Side-chain replacements in a minibinder against a DUF1643 protein

The target was the DUF1643 domain-containing protein from Fictibacillus enclensis.

Target sequence: MNEPKAYGVFSKRKNYVFRDSAYIQWGNSTRSIGSFLLLNPGSSKLSSHLNKELENTGIACGGITLDPTMRQLTLMVCKMYNEQPQLDGRLHIYNLFSLQNPSSEDAIEVFEELTSTGELDINHSMITLEELKEHPWILLGWGCMYKARWINLKQAKLNWLQLIKESGIKSFGKRNGMGDKYYHPCPQLIKDRGAMVDHLVTLYRECT

Starting binder sequence: MTEKEKKLEKILKYLAEDLESFAKDIKQMEKLAKEIEELKDKNPALAAELIYQFNNIFQNMERTIERHIRKFKEL

Here is the predicted structure of the unmutated complex.
Amino acid sequence: MNEPKAYGVFSKRKNYVFRDSAYIQWGNSTRSIGSFLLLNPGSSKLSSHLNKELENTGIACGGITLDPTMRQLTLMVCKMYNEQPQLDGRLHIYNLFSLQNPSSEDAIEVFEELTSTGELDINHSMITLEELKEHPWILLGWGCMYKARWINLKQAKLNWLQLIKESGIKSFGKRNGMGDKYYHPCPQLIKDRGAMVDHLVTLYRECT
Amino acid sequence: MTEKEKKLEKILKYLAEDLESFAKDIKQMEKLAKEIEELKDKNPALAAELIYQFNNIFQNMERTIERHIRKFKEL
């Protein structure tokens, strides 16, 4: 049985929950089979035991329930590797910011407020160049929402793009136009999700 | 100034900015609708991509409107 499991590290400050890291694990290998760079964590949940630990100590890590985005990413990765019967490794999920919020616009506005006051570092979710180089590729999917006032979100995107350029790893994603708009890999409408999988798998094969 | 007055001023500023953006979004949606109609029989795959873009703009506008409604209800 090659059923993947999801894992996350969470922290809590004041009324905000952050998902500081996440990956989806097939088998036992710690080797990366790919990575995604999305906007922010949505609604993945810890077990009741780990939720208690988070509330009591401010930090928790462990197994999490796959949310719809993670299920979409799982399907995509299985197709990228021709549905090999024994995937073995980790799919890493990165975000422009770690603030857990299922509403993308609310999440961005809170991120902008916290970064503008200095309460949150614009780069708090950035990884090292060495970590980024461990991945065979990174898929950009932070969404297409744009407002001129979101200057710190724009800076976070530029910082990640620079890091990716420095790493030399393969990067791809479905773009809307020439700018920094990359469609999220899990469209809101269920009817659109199959076509998105097919498109991104095609881009992956063109990149490899 | 009161905290409520400061909240209202910020909400109104962002609403004004977003309404300006909606005007541009509506013009882009009109352009996409015309292109979709011209292409639907000639290049269905491209027309489907333009429909996806149209729907994405619409969904983003809906989210922004819903957020403003919530912010006003919090006053």

All structures and changes in binding described here were computed rather than measured.

1. The first variant made two replacements in the binder's first helix, Y14Q and D18G. Tyr14 had rested against target Arg149, while Asp18 had formed salt bridges with target Lys147 and Arg149, close to the like-charged Glu105. Predicted binding was far weaker than for the starting design. No reliable pose emerged, perhaps because both the aromatic contact and the salt bridges were gone; glycine also tends to destabilize helices.

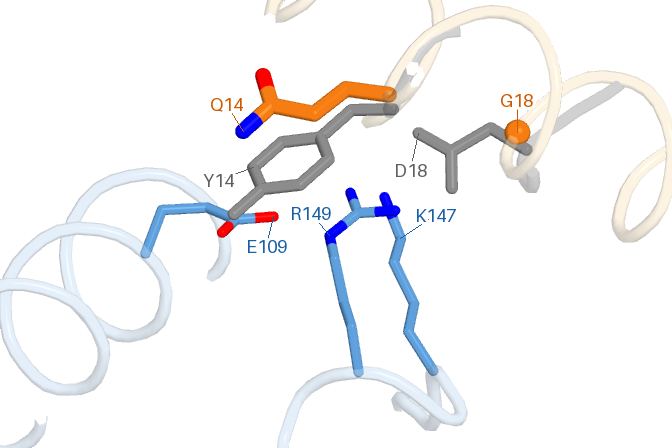
Y14Q and D18G overlaid on the earlier pose, with old side chains gray, new ones orange, and target Glu109, Lys147 and Arg149 blue. These views use one predicted model apiece and draw its polar contacts as dashes; the text goes by what most predictions agree on, which may be fewer bonds.

2. Y52F and R63N changed the second helix, where Tyr52 had packed against target Tyr183, Asp192 and Met196, and Arg63 had hydrogen-bonded to target Gln188. The variant was predicted to bind better and became the current lead. Phe52 lay against target Lys174, Tyr183 and Met196, while Asn63 only grazed target Glu105. A ring without a hydroxyl may suit this partly nonpolar patch, but neither replacement was tested alone.

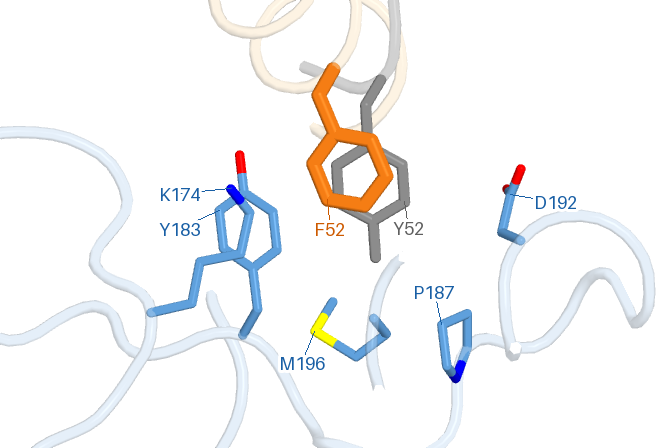
Y52F among target Lys174, Tyr183, Pro187, Asp192 and Met196.

3. I51D replaced a second-helix isoleucine that had made no consistent contact with the target. Predicted binding was stronger, and the replacement was carried forward. Asp51 only brushed target Lys191, but attraction between their opposite charges could explain the gain.

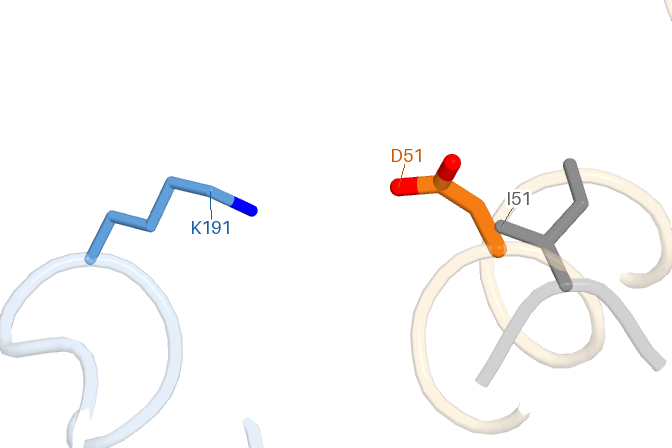
I51D beside target Lys191.

4. K10R and F52I altered one position in each helix. Lys10 had formed a salt bridge with target Glu113, and in the current lead Phe52 touched target Lys174, Tyr183, Pro187, Asp192 and Met196. This variant was predicted to bind far worse. The binder sat differently, with neither new residue in steady contact. Since arginine preserved the charge, loss of the broad aromatic ring seemed the likelier cause, though it was not isolated.

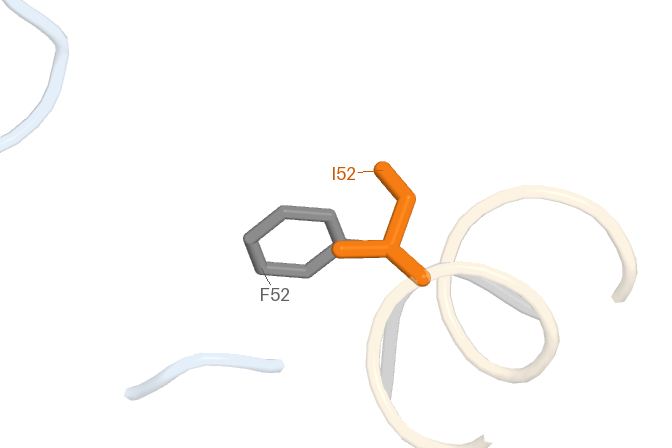
F52I, with the earlier binder overlaid on the variant's pose.

5. D18S was paired with N60R. Asp18 had bridged target Lys147 and Arg149, and Asn60, in the second helix, had leaned on target Met145. Predicted binding was far weaker, and the binder could not be placed with confidence. Removing an acid and adding a base may both have been unfavorable near this positively charged target loop.

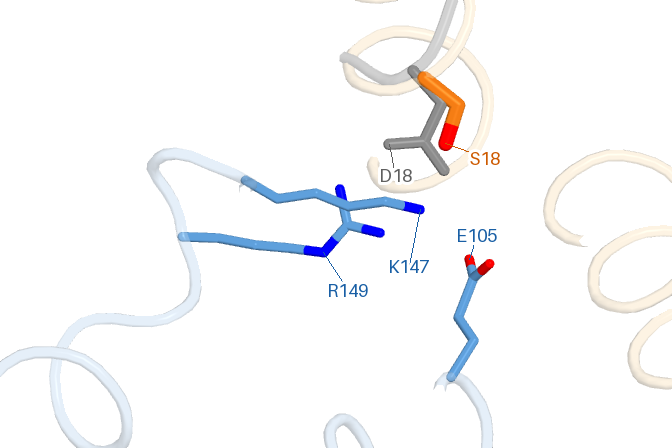
D18S overlaid on the earlier pose, near target Glu105, Lys147 and Arg149.

6. E49W and T64K both lay in the second helix. Glu49 had formed a salt bridge with target Lys174. Thr64 had hydrogen-bonded to target Glu105 and Lys147, also engaging Glu105 through packing and a backbone hydrogen bond. The pair was predicted to bind far worse and gave no dependable pose. Tryptophan could not keep the salt bridge, and lysine may have been too long for a close polar contact.

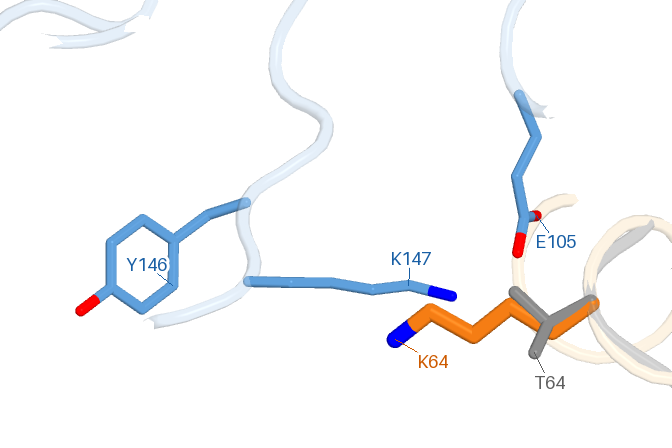
T64K overlaid on the earlier pose, near target Glu105, Tyr146 and Lys147.

7. The next variant combined D18E with R67L. Asp18 had paired with target Lys147 and Arg149, while Arg67, in the second helix, had lain along target Glu105, Asp106 and Glu109, forming a salt bridge with Asp106. Predicted binding was much weaker, with the pose uncertain. Leucine offered that acidic patch no complementary charge, and the longer glutamate may have misplaced its carboxylate.

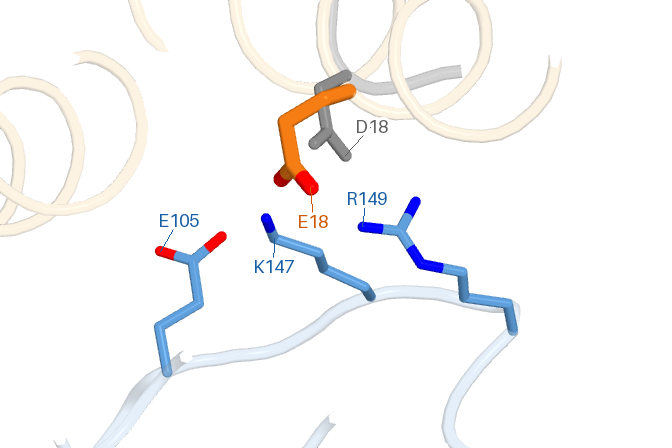
D18E overlaid on the earlier pose, near target Glu105, Lys147 and Arg149.

8. E49V and N56W replaced the glutamate paired with target Lys174 and a second-helix asparagine resting on target Tyr183. The variant was predicted to bind far worse. No trustworthy pose was available to show why, but the missing charge or crowding by tryptophan could have been responsible.

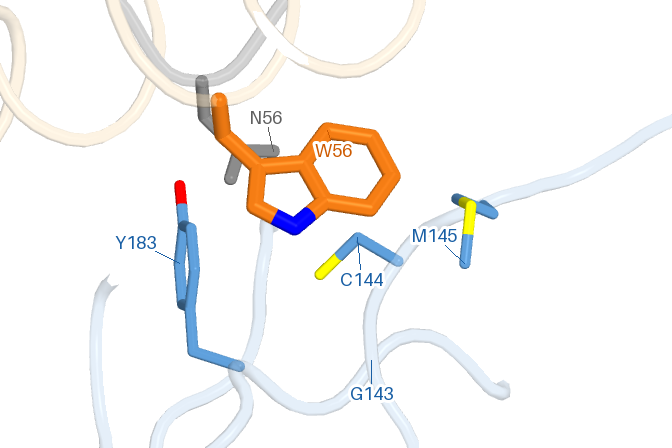
N56W with target Gly143, Cys144, Met145 and Tyr183.

9. N60D and T64S changed residues a helical turn apart. Asn60 had touched target Met145, and Thr64 had hydrogen-bonded to target Glu105 and Lys147. Predicted binding was stronger, so both replacements joined the current lead. Asp60 still touched Met145, and Ser64 kept hydrogen bonds to both partners, though the packing and backbone bond with Glu105 disappeared. Negative charge near the basic loop or an easier fit for serine may have helped; the contacts alone did not explain the gain.

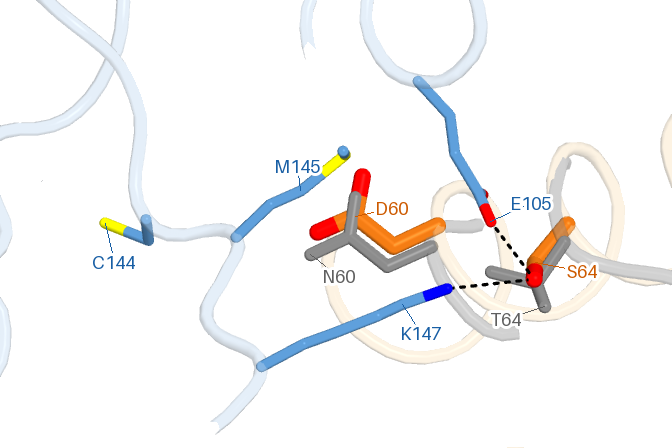
N60D and T64S with target Glu105, Cys144, Met145 and Lys147.

10. Y14W and R67Y came next. In the current lead, Tyr14 packed against target Glu109 and Arg149, and Arg67 against the acidic patch of Glu105, Asp106 and Glu109. The variant was predicted to bind far worse and could not be reliably positioned. Extra bulk at position 14, loss of the salt bridge to target Asp106, or both may have contributed.

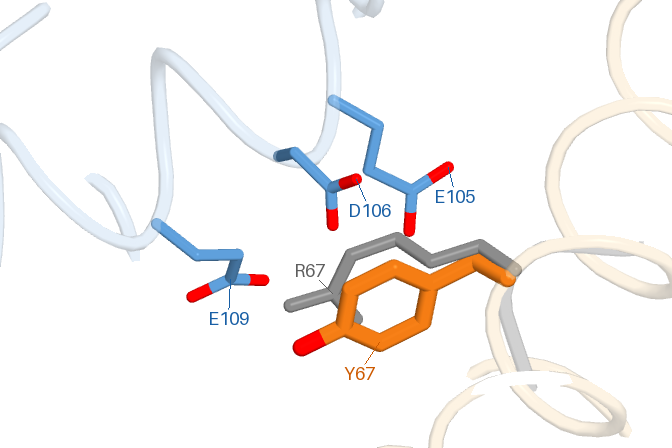
R67Y overlaid on the earlier pose, near target Glu105, Asp106 and Glu109.

11. R67Y was then paired with Q59Y. Arg67 had faced the acidic patch, and Gln59, in the second helix, had contacted target Gln188 and Leu189. Predicted binding was essentially unchanged, and the current lead was retained. Each tyrosine kept its predecessor's packing partners. The salt bridge at position 67 was lost, but binder Arg70 gained a hydrogen bond to target Ser103, which, along with Tyr59's packing, may have compensated.

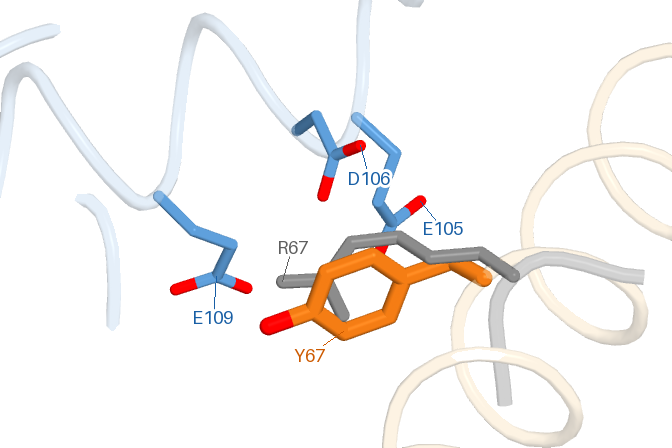
R67Y with target Glu105, Asp106 and Glu109.

12. K4R and Y14W both fell in the first helix. Lys4 had made no lasting target contact, whereas Tyr14 had touched target Glu109 and Arg149. Predicted binding was far weaker, with no credible pose. Because K4R was a conservative replacement outside the interface, suspicion fell on the larger ring of Trp14, although it was never tested alone.

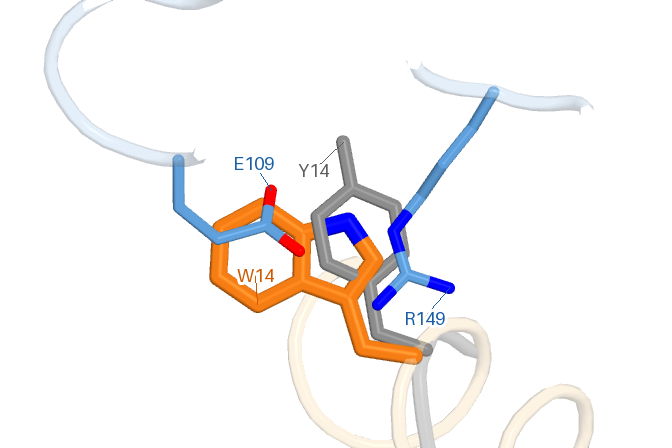
Y14W overlaid on the earlier pose, near target Glu109 and Arg149.

13. N56F and D60Y placed rings where Asn56 had met target Tyr183 and Asp60 had met target Met145. The result was predicted to bind far worse. Both contacts survived, and Phe56 also reached target Cys144, but binder Gln59 lost its contact with target Gln188. Added bulk or the loss of Asp60's charge may have mattered, though these modest contact changes hardly accounted for so large a drop.

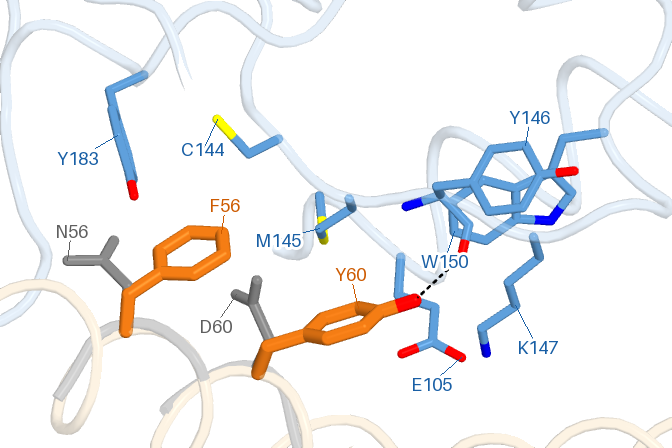
N56F and D60Y among target residues including Cys144, Met145, Lys147 and Tyr183.

14. E49D and R70V affected salt bridges far apart on the second helix, Glu49 with target Lys174 and Arg70 with target Asp106. Predicted binding was weaker. Asp49 kept its bridge, while Val70 made no steady contact. The lost charge pair was a plausible cause, but the shorter acid could also have played a part.

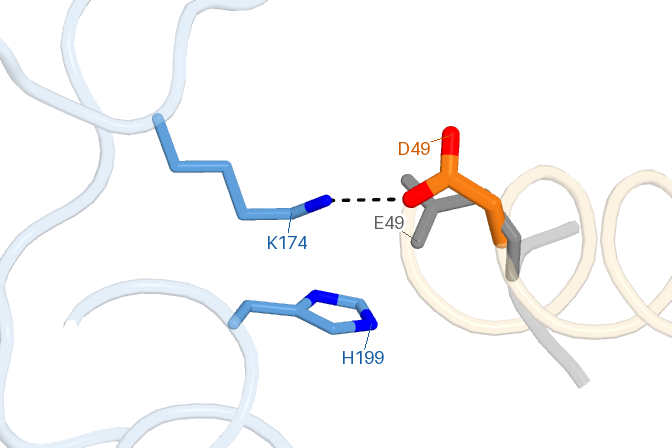
E49D with target Lys174 and His199.

15. D60S and R70Q replaced the aspartate lying against target Met145 and the arginine paired with target Asp106. The variant was predicted to bind about equally well and was not adopted. In an altered pose, Ser60 hydrogen-bonded to target Ser103 and Asp106, and Gln70 had no regular partner. The new bonds may have offset the missing salt bridge.

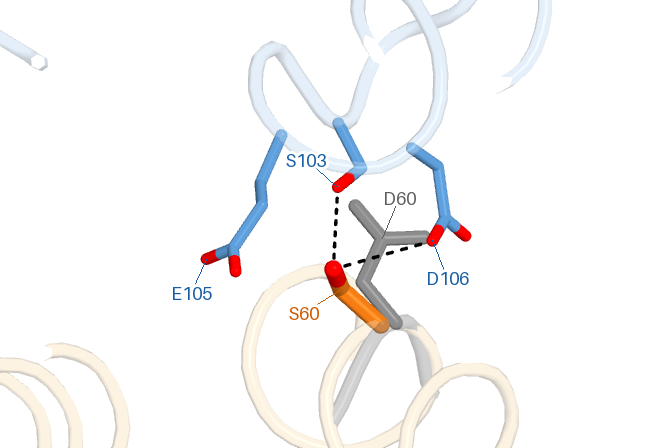
D60S near target Ser103, Glu105 and Asp106, with the earlier binder overlaid on the variant's pose.

16. R67Y alone replaced the arginine that had lain across the acidic patch and paired with target Asp106. Predicted binding was far weaker, and no reliable pose was found. This suggested that the positive charge mattered in the current lead, and that Q59Y had made up for its loss in variant 11. R67Y could also have sufficed to explain variant 10.

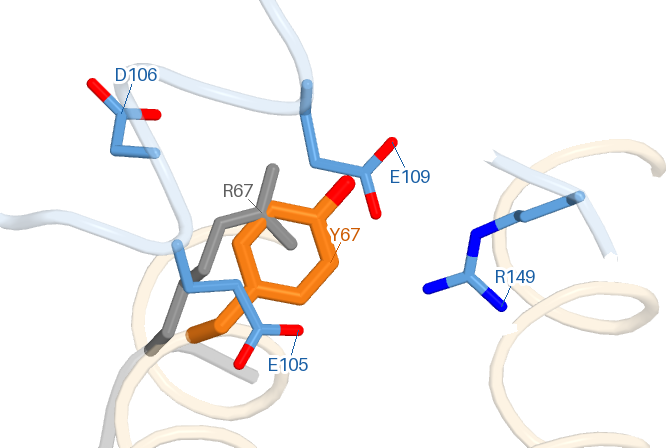
R67Y overlaid on the earlier pose, near target Glu105, Asp106, Glu109 and Arg149.

The best design overall was variant 9, which carried I51D, Y52F, N60D, R63N and T64S. It had a confidently modelled interface and was predicted to bind far better than the starting design.

Final binder sequence: MTEKEKKLEKILKYLAEDLESFAKDIKQMEKLAKEIEELKDKNPALAAELDFQFNNIFQDMENSIERHIRKFKEL

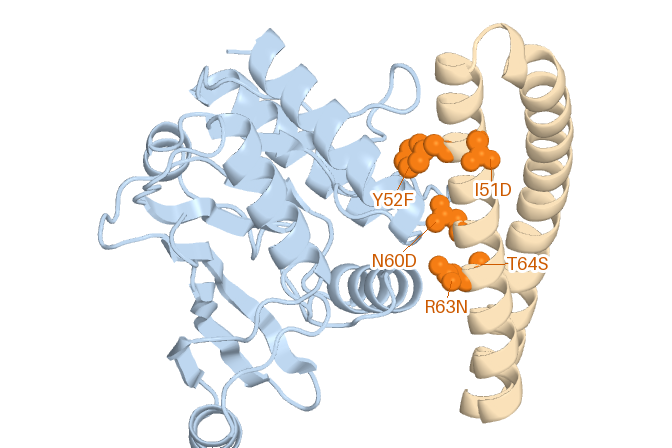
The whole final complex, with the target pale blue, the binder pale orange, and side chains that differ from the start as orange spheres.

The predictions favored a binder that matched the target's charges patch by patch. Binder Glu17 and Asp18 met the target loop bearing Lys147 and Arg149, with binder Tyr14 packed alongside. Binder Arg67 and Arg70 paired with Asp106 on the target's acidic helix, while binder Glu49 and Asp51 formed salt bridges with target Lys174 and Lys191, respectively. Asp51 was the only gain traced to a single replacement.

Along the second helix, the favored design had an aromatic ring, Phe52, against target Tyr183, Pro187 and Met196, and a small hydroxyl side chain, Ser64, bonded to target Glu105 and Lys147. Modestly sized polar residues, Asn55, Asn56, Gln59 and Asp60, lay against the target's loops.

The predictions disfavored variants that changed Asp18 or Tyr14, removed the ring at position 52 or the acid at 49, or put large side chains at 56, 60 or 64, although all of that evidence came from paired replacements. They also favored keeping Arg67 and Arg70, whose loss was tolerated only when a second replacement came with new contacts elsewhere.